# Nanobody substitutions against an EfeO-type cupredoxin-like domain

The surface covered by this nanobody combines strands and loops, with exposed proline, leucine and isoleucine side chains lying among charged ones. It belongs to an EfeO-type cupredoxin-like domain-containing protein from the Terrabacteria group. All structures and binding outcomes described here are computed, not measured.

Target sequence: MAAISMLVLPGRGSLAAAAQFDSKFDKKCLAAPANQAFTIDFTNLDRGIPHNVSIYEDQTASKTFFKGELIDGPGKTTYSVQGLPAGTFFFRCDPHPDMNGTFIAG

Starting nanobody: QVQLQESGGGLVQPGGSLRLSCAASGDISKYLYAGWYRQSPGKQRELVATILISGDTWHVYSVKGRFTISRENAKNAWYLQMNSLKPEDTGVYYCHAYRSPRNHSWGQGTQVTVSS

Modelled complex:
């Protein structure tokens, strides 16, 4: 469920996401302007558990738009993501498919 | 919850190879992922490689092209093939297997020493 859309500045936009204990994201919806590069500041608070953020066309994860590196917890990284076409996309933690949400490019 | 036992470590010269095994006490086919970690003297434990239930793998940059993680469900085991070993690969290697937030296990570790 996408509860809130966030807008970021073109070319310098940054999103924040965290993997919390119990292998859950702190957000269920992420958003960025379409066709513009942005970053995701990802924090993994889940000690001893690897997490990432990847962006796919839909929940089948058959078409990849971005595949983030795994990081072990505790730790953080910054993902550089090329622009996505306008639309609705699916983000998830690849090791934990039930950790997911909606990414909106618009 | 399975018990994990690493084996295959040892002393090897630079450029050599070792194959680590992580044997599980039970069926591993439902585990979402397993990983190999290492801890060098005076350093924090670091993730080295991960294999997902899908078969997808990930390897840390410093070992990419030299190490390969794999899984053999029929033998209830995961493996780390380590080629072109370097002194900086020295450390205790641990296996971690994850089925669910409340069902994941660590092995006790196996020593790998790379020295001339």
């Amino acid at each position: 469920m996408a509860a809130i859309s966030m807008l970021v500045l073109p070319g310098r936009g940054s999103l924040a996401a965290a993997a919390q204990f119990d292998s859950k994201f702190d957000k269920k919806c992420l958003a960025a302007p379409a066709n513009q590069a942005f970053t995701i500041d990802f924090t993994n608070l889940d000690r001893g558990i690897p997490h990432n953020v990847s962006i796919y066309e839909d929940q089948t994860a058959s078409k990849t738009f971005f595949k983030g590196e795994l990081i072990d917890g505790p730790g953080k990284t910054t993902y550089s993501v090329q622009g996505l076409p306008a639309g609705t996309f699916f983000f998830r933690c690849d090791p934990h498919p039930d950790m997911n949400g909606t990414f909106i490019a618009g | 919850q399975v018990q994990l036992q690493e084996s295959g470590g040892g002393l090897v010269q630079p450029g050599g190879s070792l194959r680590l095994s992580c044997a599980a006490s039970g069926d591993i086919s439902k585990y979402l992922y397993a990983g190999w970690y290492r801890q060098s003297p005076g350093k924090q434990r670091e993730l080295v490689a991960t294999i997902l239930i899908s078969g997808d793998t990930w390897h840390v940059y410093s070992v990419k092209g030299r190490f390969t993680i794999s899984r053999e469900n029929a033998k209830n085991a995961w493996y780390l093939q380590m080629n072109s070993l370097k002194p900086e690969d020295t450390g205790v290697y641990y296996c971690h297997a994850y089925r669910s937030p409340r069902n994941h296990s660590w092995g006790q570790g196996t020593q790998v020493t790379v020295s001339s």

Numbering is sequential along each chain, without an antibody numbering scheme. In the starting model, binder Y33 in CDR1 lies against target P50, P95 and H96 and hydrogen-bonds to the histidine. In CDR2, T50 meets target L70, L52 meets target D94 and P95, and W58 meets target E69 and L70. Framework Y37 packs against and hydrogen-bonds to target D72, while Y98 in CDR3 rests on target I49 and H96.

Each variant is built from and compared with the reference, the best design up to that point. All substitutions are in the binder.

## P101R

P101R is predicted to improve on the starting design. The CDR3 proline makes no steady contact, whereas arginine forms a salt bridge with target D46, packs against D22, and hydrogen-bonds to S23 and the backbone of F21. Its length and positively charged, hydrogen-donating tip probably suit these acidic loops. This variant becomes the reference.

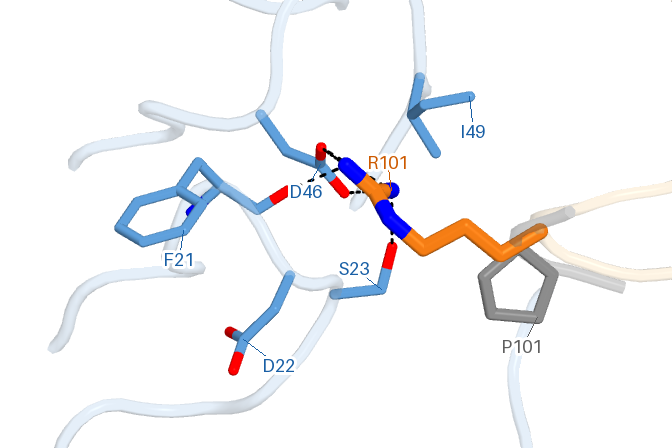
P101R beside target F21, D22, S23, D46 and I49, with the old side chain gray, the new one orange and target residues blue. Each close-up shows one of several predicted models, with close polar atoms joined by dashes; some don't hold up in repeat predictions, and the text doesn't count them.

## L52W and R101N

With L52W and R101N, the binder is expected to bind much less tightly, and it cannot be placed reliably on the target. Tryptophan may crowd the space that leucine fills against target D94 and P95, while asparagine lacks the charge for arginine's salt bridge. Either could be responsible, and neither is kept.

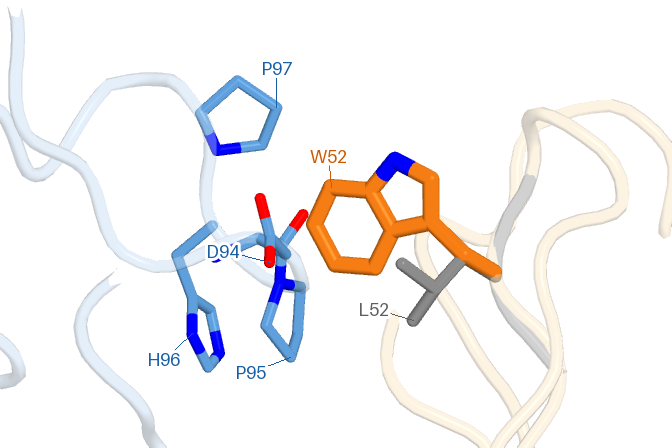
L52W near target D94, P95, H96 and P97, with the variant overlaid on the reference pose.

## L32V and T50S

The pair L32V and T50S is predicted to lower affinity sharply, leaving the binding mode uncertain. Binder L32, in CDR1, only grazes target P95, and T50 lies against target L70. Each substitution removes one carbon and could loosen the packing, but their effects cannot be separated. The reference stands.

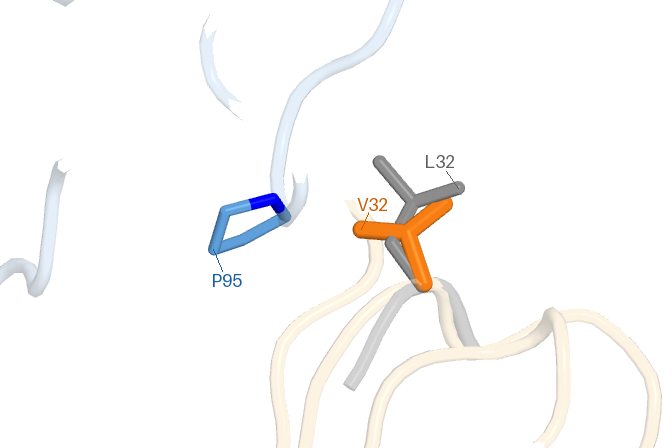
L32V near target P95, superimposed on the reference pose.

## R101S

If R101S is tested, the models suggest it should fall far behind the reference. Serine holds none of arginine's contacts with target F21, D22, S23 and D46, presumably because it is short and neutral. This single substitution supports the value of arginine, which stays.

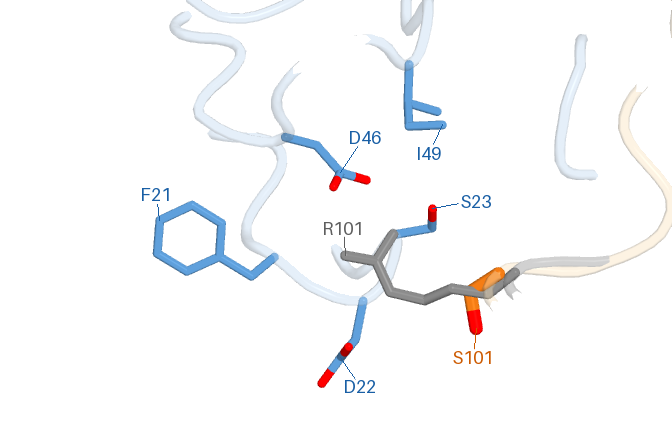
R101S with target F21, D22, S23, D46 and I49.

## L32Y and W58L

The variant carrying L32Y and W58L is modelled as a much weaker binder, with no dependable pose. In the reference, binder W58 spreads across target K67, E69 and L70, and leucine offers no flat ring to cover them. Tyrosine meanwhile adds bulk at position 32, near target P95. The cause is unresolved, and both are dropped.

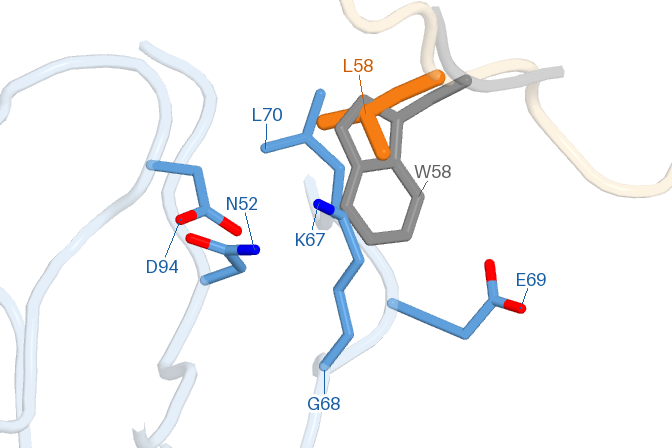
W58L with target N52, K67, G68, E69, L70 and D94.

## T50W and W58Y

When T50W and W58Y are applied, predicted binding weakens greatly and no convincing complex emerges. Both original residues touch target L70. A tryptophan may not fit where the small threonine sits, and tyrosine shrinks the ring system at 58 while adding a hydroxyl. The pair is discarded without showing how either behaves alone.

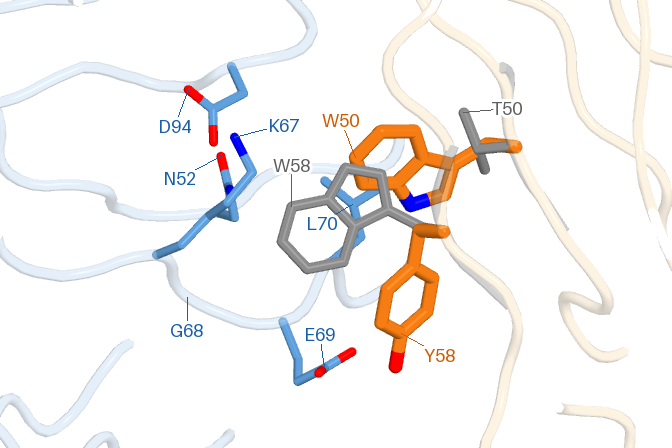
W58Y and T50W on the reference pose, with target N52, K67, G68, E69, L70 and D94.

## L52K and D56T

L52K with D56T is predicted to be far worse than the reference, and its position on the target is uncertain. Lysine might seem a match for target D94, but it replaces a leucine that also covers nonpolar P95. Threonine removes the charge that lets binder D56, in CDR2, form a salt bridge with target K67. Either change could matter, and neither is retained.

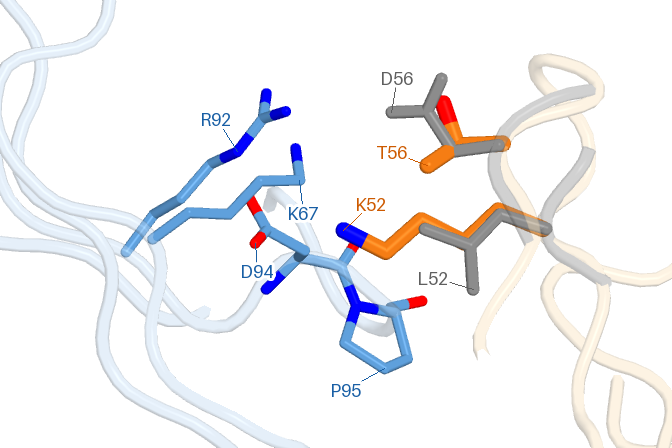
L52K and D56T overlaid on the reference pose, near target K67, R92, D94 and P95.

## Y33N

With Y33N, the binder is expected to bind far less tightly, and modelling finds no reliable pose. Tyrosine lies against the rings of target P50, P95 and H96. A small polar amide probably cannot replace that broad contact, so Y33 remains.

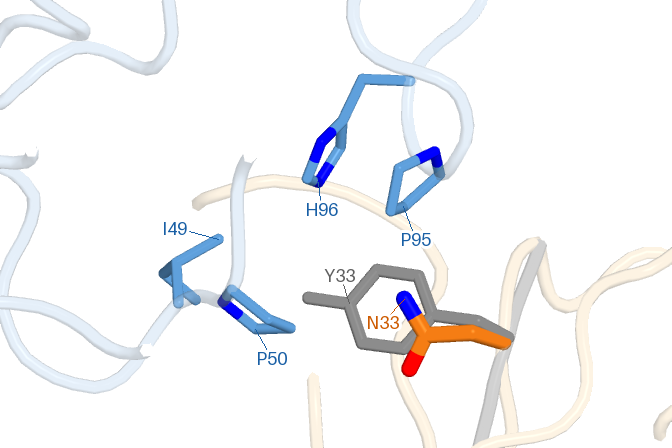
Y33N on the reference pose, among target I49, P50, P95 and H96.

## T50S and R101Y

T50S combined with R101Y brings a large predicted loss of affinity and no trustworthy complex. Serine lacks a methyl group to offer target L70, and tyrosine, although long, cannot form a salt bridge with target D46. Both are rejected. T50S has now appeared in two unfavorable pairs, but its own effect remains unknown.

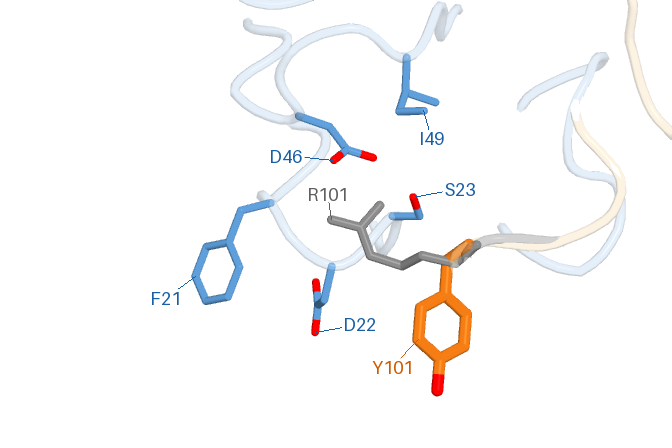
R101Y superimposed on the reference pose, beside target F21, D22, S23, D46 and I49.

## Y98S

Y98S should come out behind the reference, according to the models. Serine loses the tyrosine's packing against target I49 and H96. Binder R101 also loses its salt bridge to target D46 and its hydrogen bonds to F21 and S23, although it now packs against S23. A new hydrogen bond from binder Y37 to the backbone of target G48 apparently does not compensate. Y98 is kept, and may help hold CDR3 where the arginine can reach its partners.

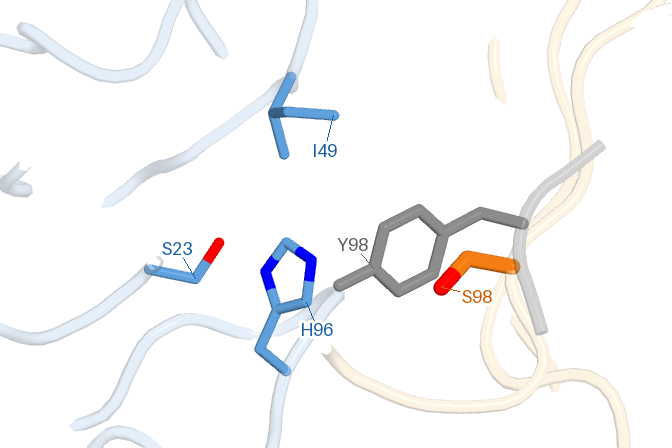
Y98S with target S23, I49 and H96.

## L32Q and D56W

The L32Q and D56W variant is predicted to bind much more weakly and has no well-defined pose. Glutamine makes position 32 polar beside target P95, and tryptophan replaces the salt bridge to target K67 with a bulky neutral ring. Their shares of the loss are unknown, and the reference is unchanged.

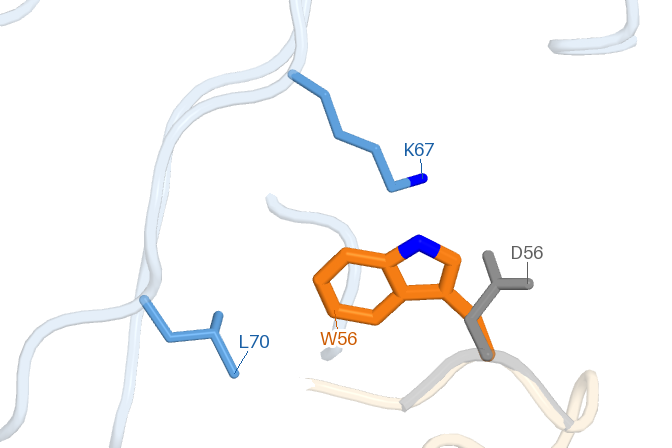
D56W near target K67 and L70, overlaid on the reference pose.

## L32I

When L32I is applied, modelled binding weakens sharply and the pose becomes unreliable. Leucine's marginal contact with target P95 does not explain so large an effect. Isoleucine differs only in its branching, so position 32 may help shape CDR1 and place the neighboring Y33. Leucine stays.

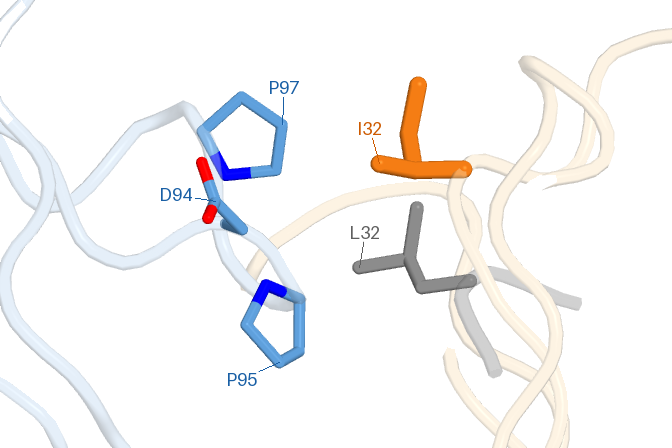
L32I with target D94, P95 and P97.

## Y33I

Y33I is predicted to rank far below the reference, again without a dependable complex. Isoleucine is hydrophobic but lacks the flat face that tyrosine presents to target P50, P95 and H96. Together with Y33N, this suggests that size and shape matter here. The substitution is dropped.

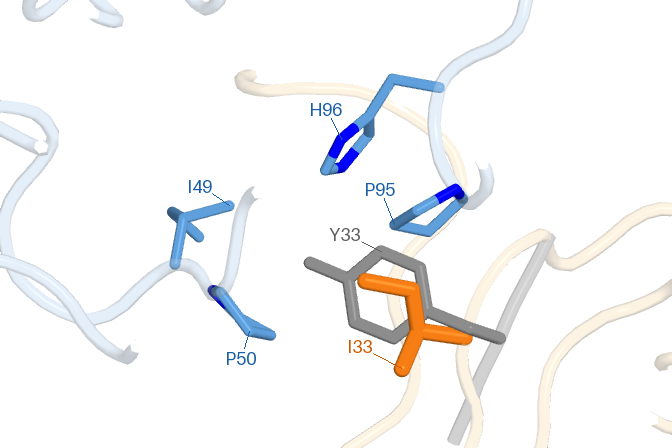
Y33I with target I49, P50, P95 and H96.

## L52F

With L52F, the binder is expected to bind much less tightly and cannot be positioned with confidence. Phenylalanine preserves nonpolar character but is larger and more rigid than leucine. The fit against target D94 and P95 appears to depend on shape, and L52 is retained.

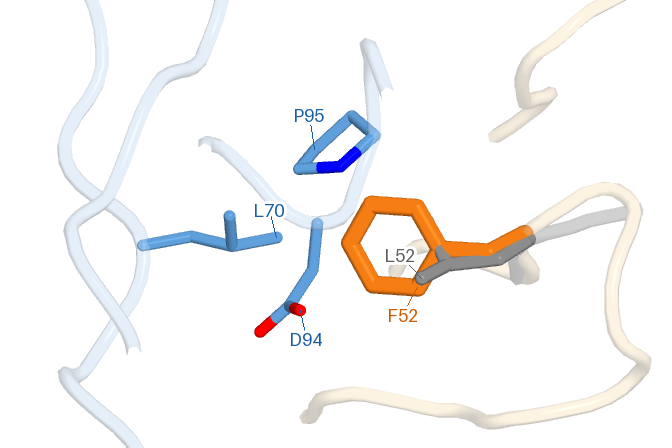
L52F on the reference pose, near target L70, D94 and P95.

## W58F and R102S

W58F with R102S is predicted to raise affinity. Phenylalanine keeps tryptophan's contacts with target K67 and L70 and trades E69 for D94, so the smaller ring may seat better. Position 102, in CDR3, has no steady target contact as either arginine or serine. The contacts point toward F58, but an indirect effect of S102 cannot be excluded. Both enter the new reference.

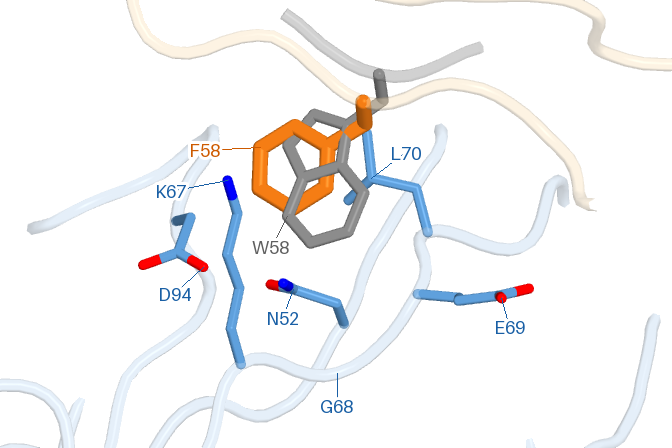
W58F with target N52, K67, G68, E69, L70 and D94.

## Y33A

If Y33A is tested, it is predicted to trail the new reference by a wide margin, and no reliable pose is found. Alanine leaves only a methyl group where the ring meets target P50, P95 and H96. Like the other replacements here, it probably covers too little of that patch, and tyrosine stays.

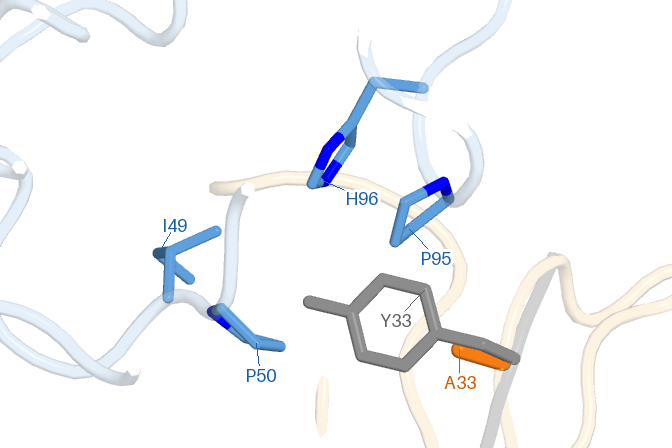
Y33A superimposed on the reference pose, with target I49, P50, P95 and H96.

## T50I and R101N

The T50I and R101N variant is modelled as a far weaker binder. Isoleucine keeps the contact with target L70 and adds P95, and binder L47 gains target P50. Asparagine, however, holds none of arginine's contacts, and binder Y33, Y37 and Y98 lose their packing on target P50, D72 and I49, respectively. Losing arginine is a plausible cause, given R101S, but isoleucine may also shift the binder. Neither is kept.

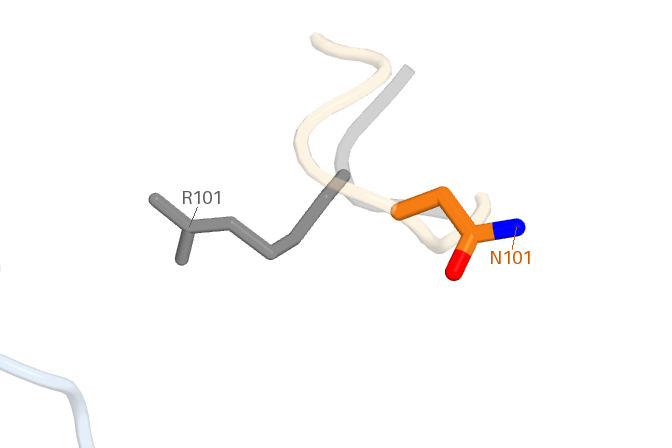
R101N with the reference binder overlaid on the variant's pose, where no target residue is close enough to be drawn.

## The resulting design

The best design carries W58F, P101R and R102S. It is predicted to bind far better than the starting nanobody, with moderate confidence in the modelled interface.

Final sequence: QVQLQESGGGLVQPGGSLRLSCAASGDISKYLYAGWYRQSPGKQRELVATILISGDTFHVYSVKGRFTISRENAKNAWYLQMNSLKPEDTGVYYCHAYRSRSNHSWGQGTQVTVSS

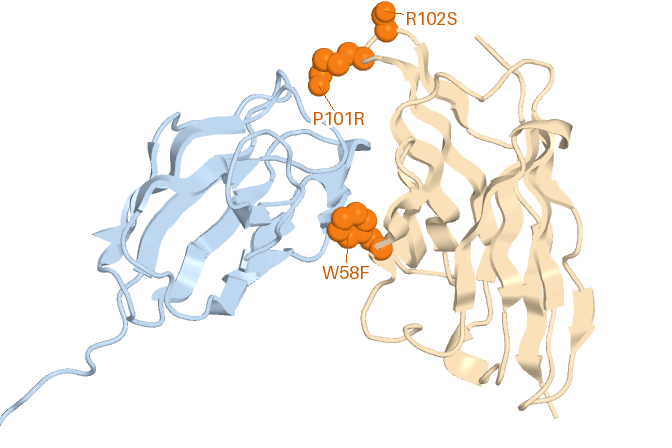
The whole final complex, with the target pale blue, the binder pale orange and side chains that differ from the start as orange spheres.

## What the target asks of a binder

The predictions favor a long, positive side chain at binder position 101, where arginine engages target F21, D22, S23 and D46. They also favor tyrosine at 33, against target P50, P95 and H96, and at 98, against target I49 and H96. Smaller, nonaromatic replacements fare worse at both.

In CDR2, the preferred arrangement has leucine at 52 against target D94 and P95, and phenylalanine at 58 against target K67, L70 and D94, although F58 is assessed only alongside S102. Binder T50 and framework L47 also cover target L70, binder Y37 meets target D72, and the backbone of binder T57 hydrogen-bonds to target K67. Keeping T50 and D56 is prudent, but the evidence comes only from paired substitutions.

The models argue against removing the arginine at 101, trimming the tyrosines at 33 and 98, or enlarging L52. They also argue for leaving L32 alone: even isoleucine is poorly tolerated there, despite how little the leucine touches the target.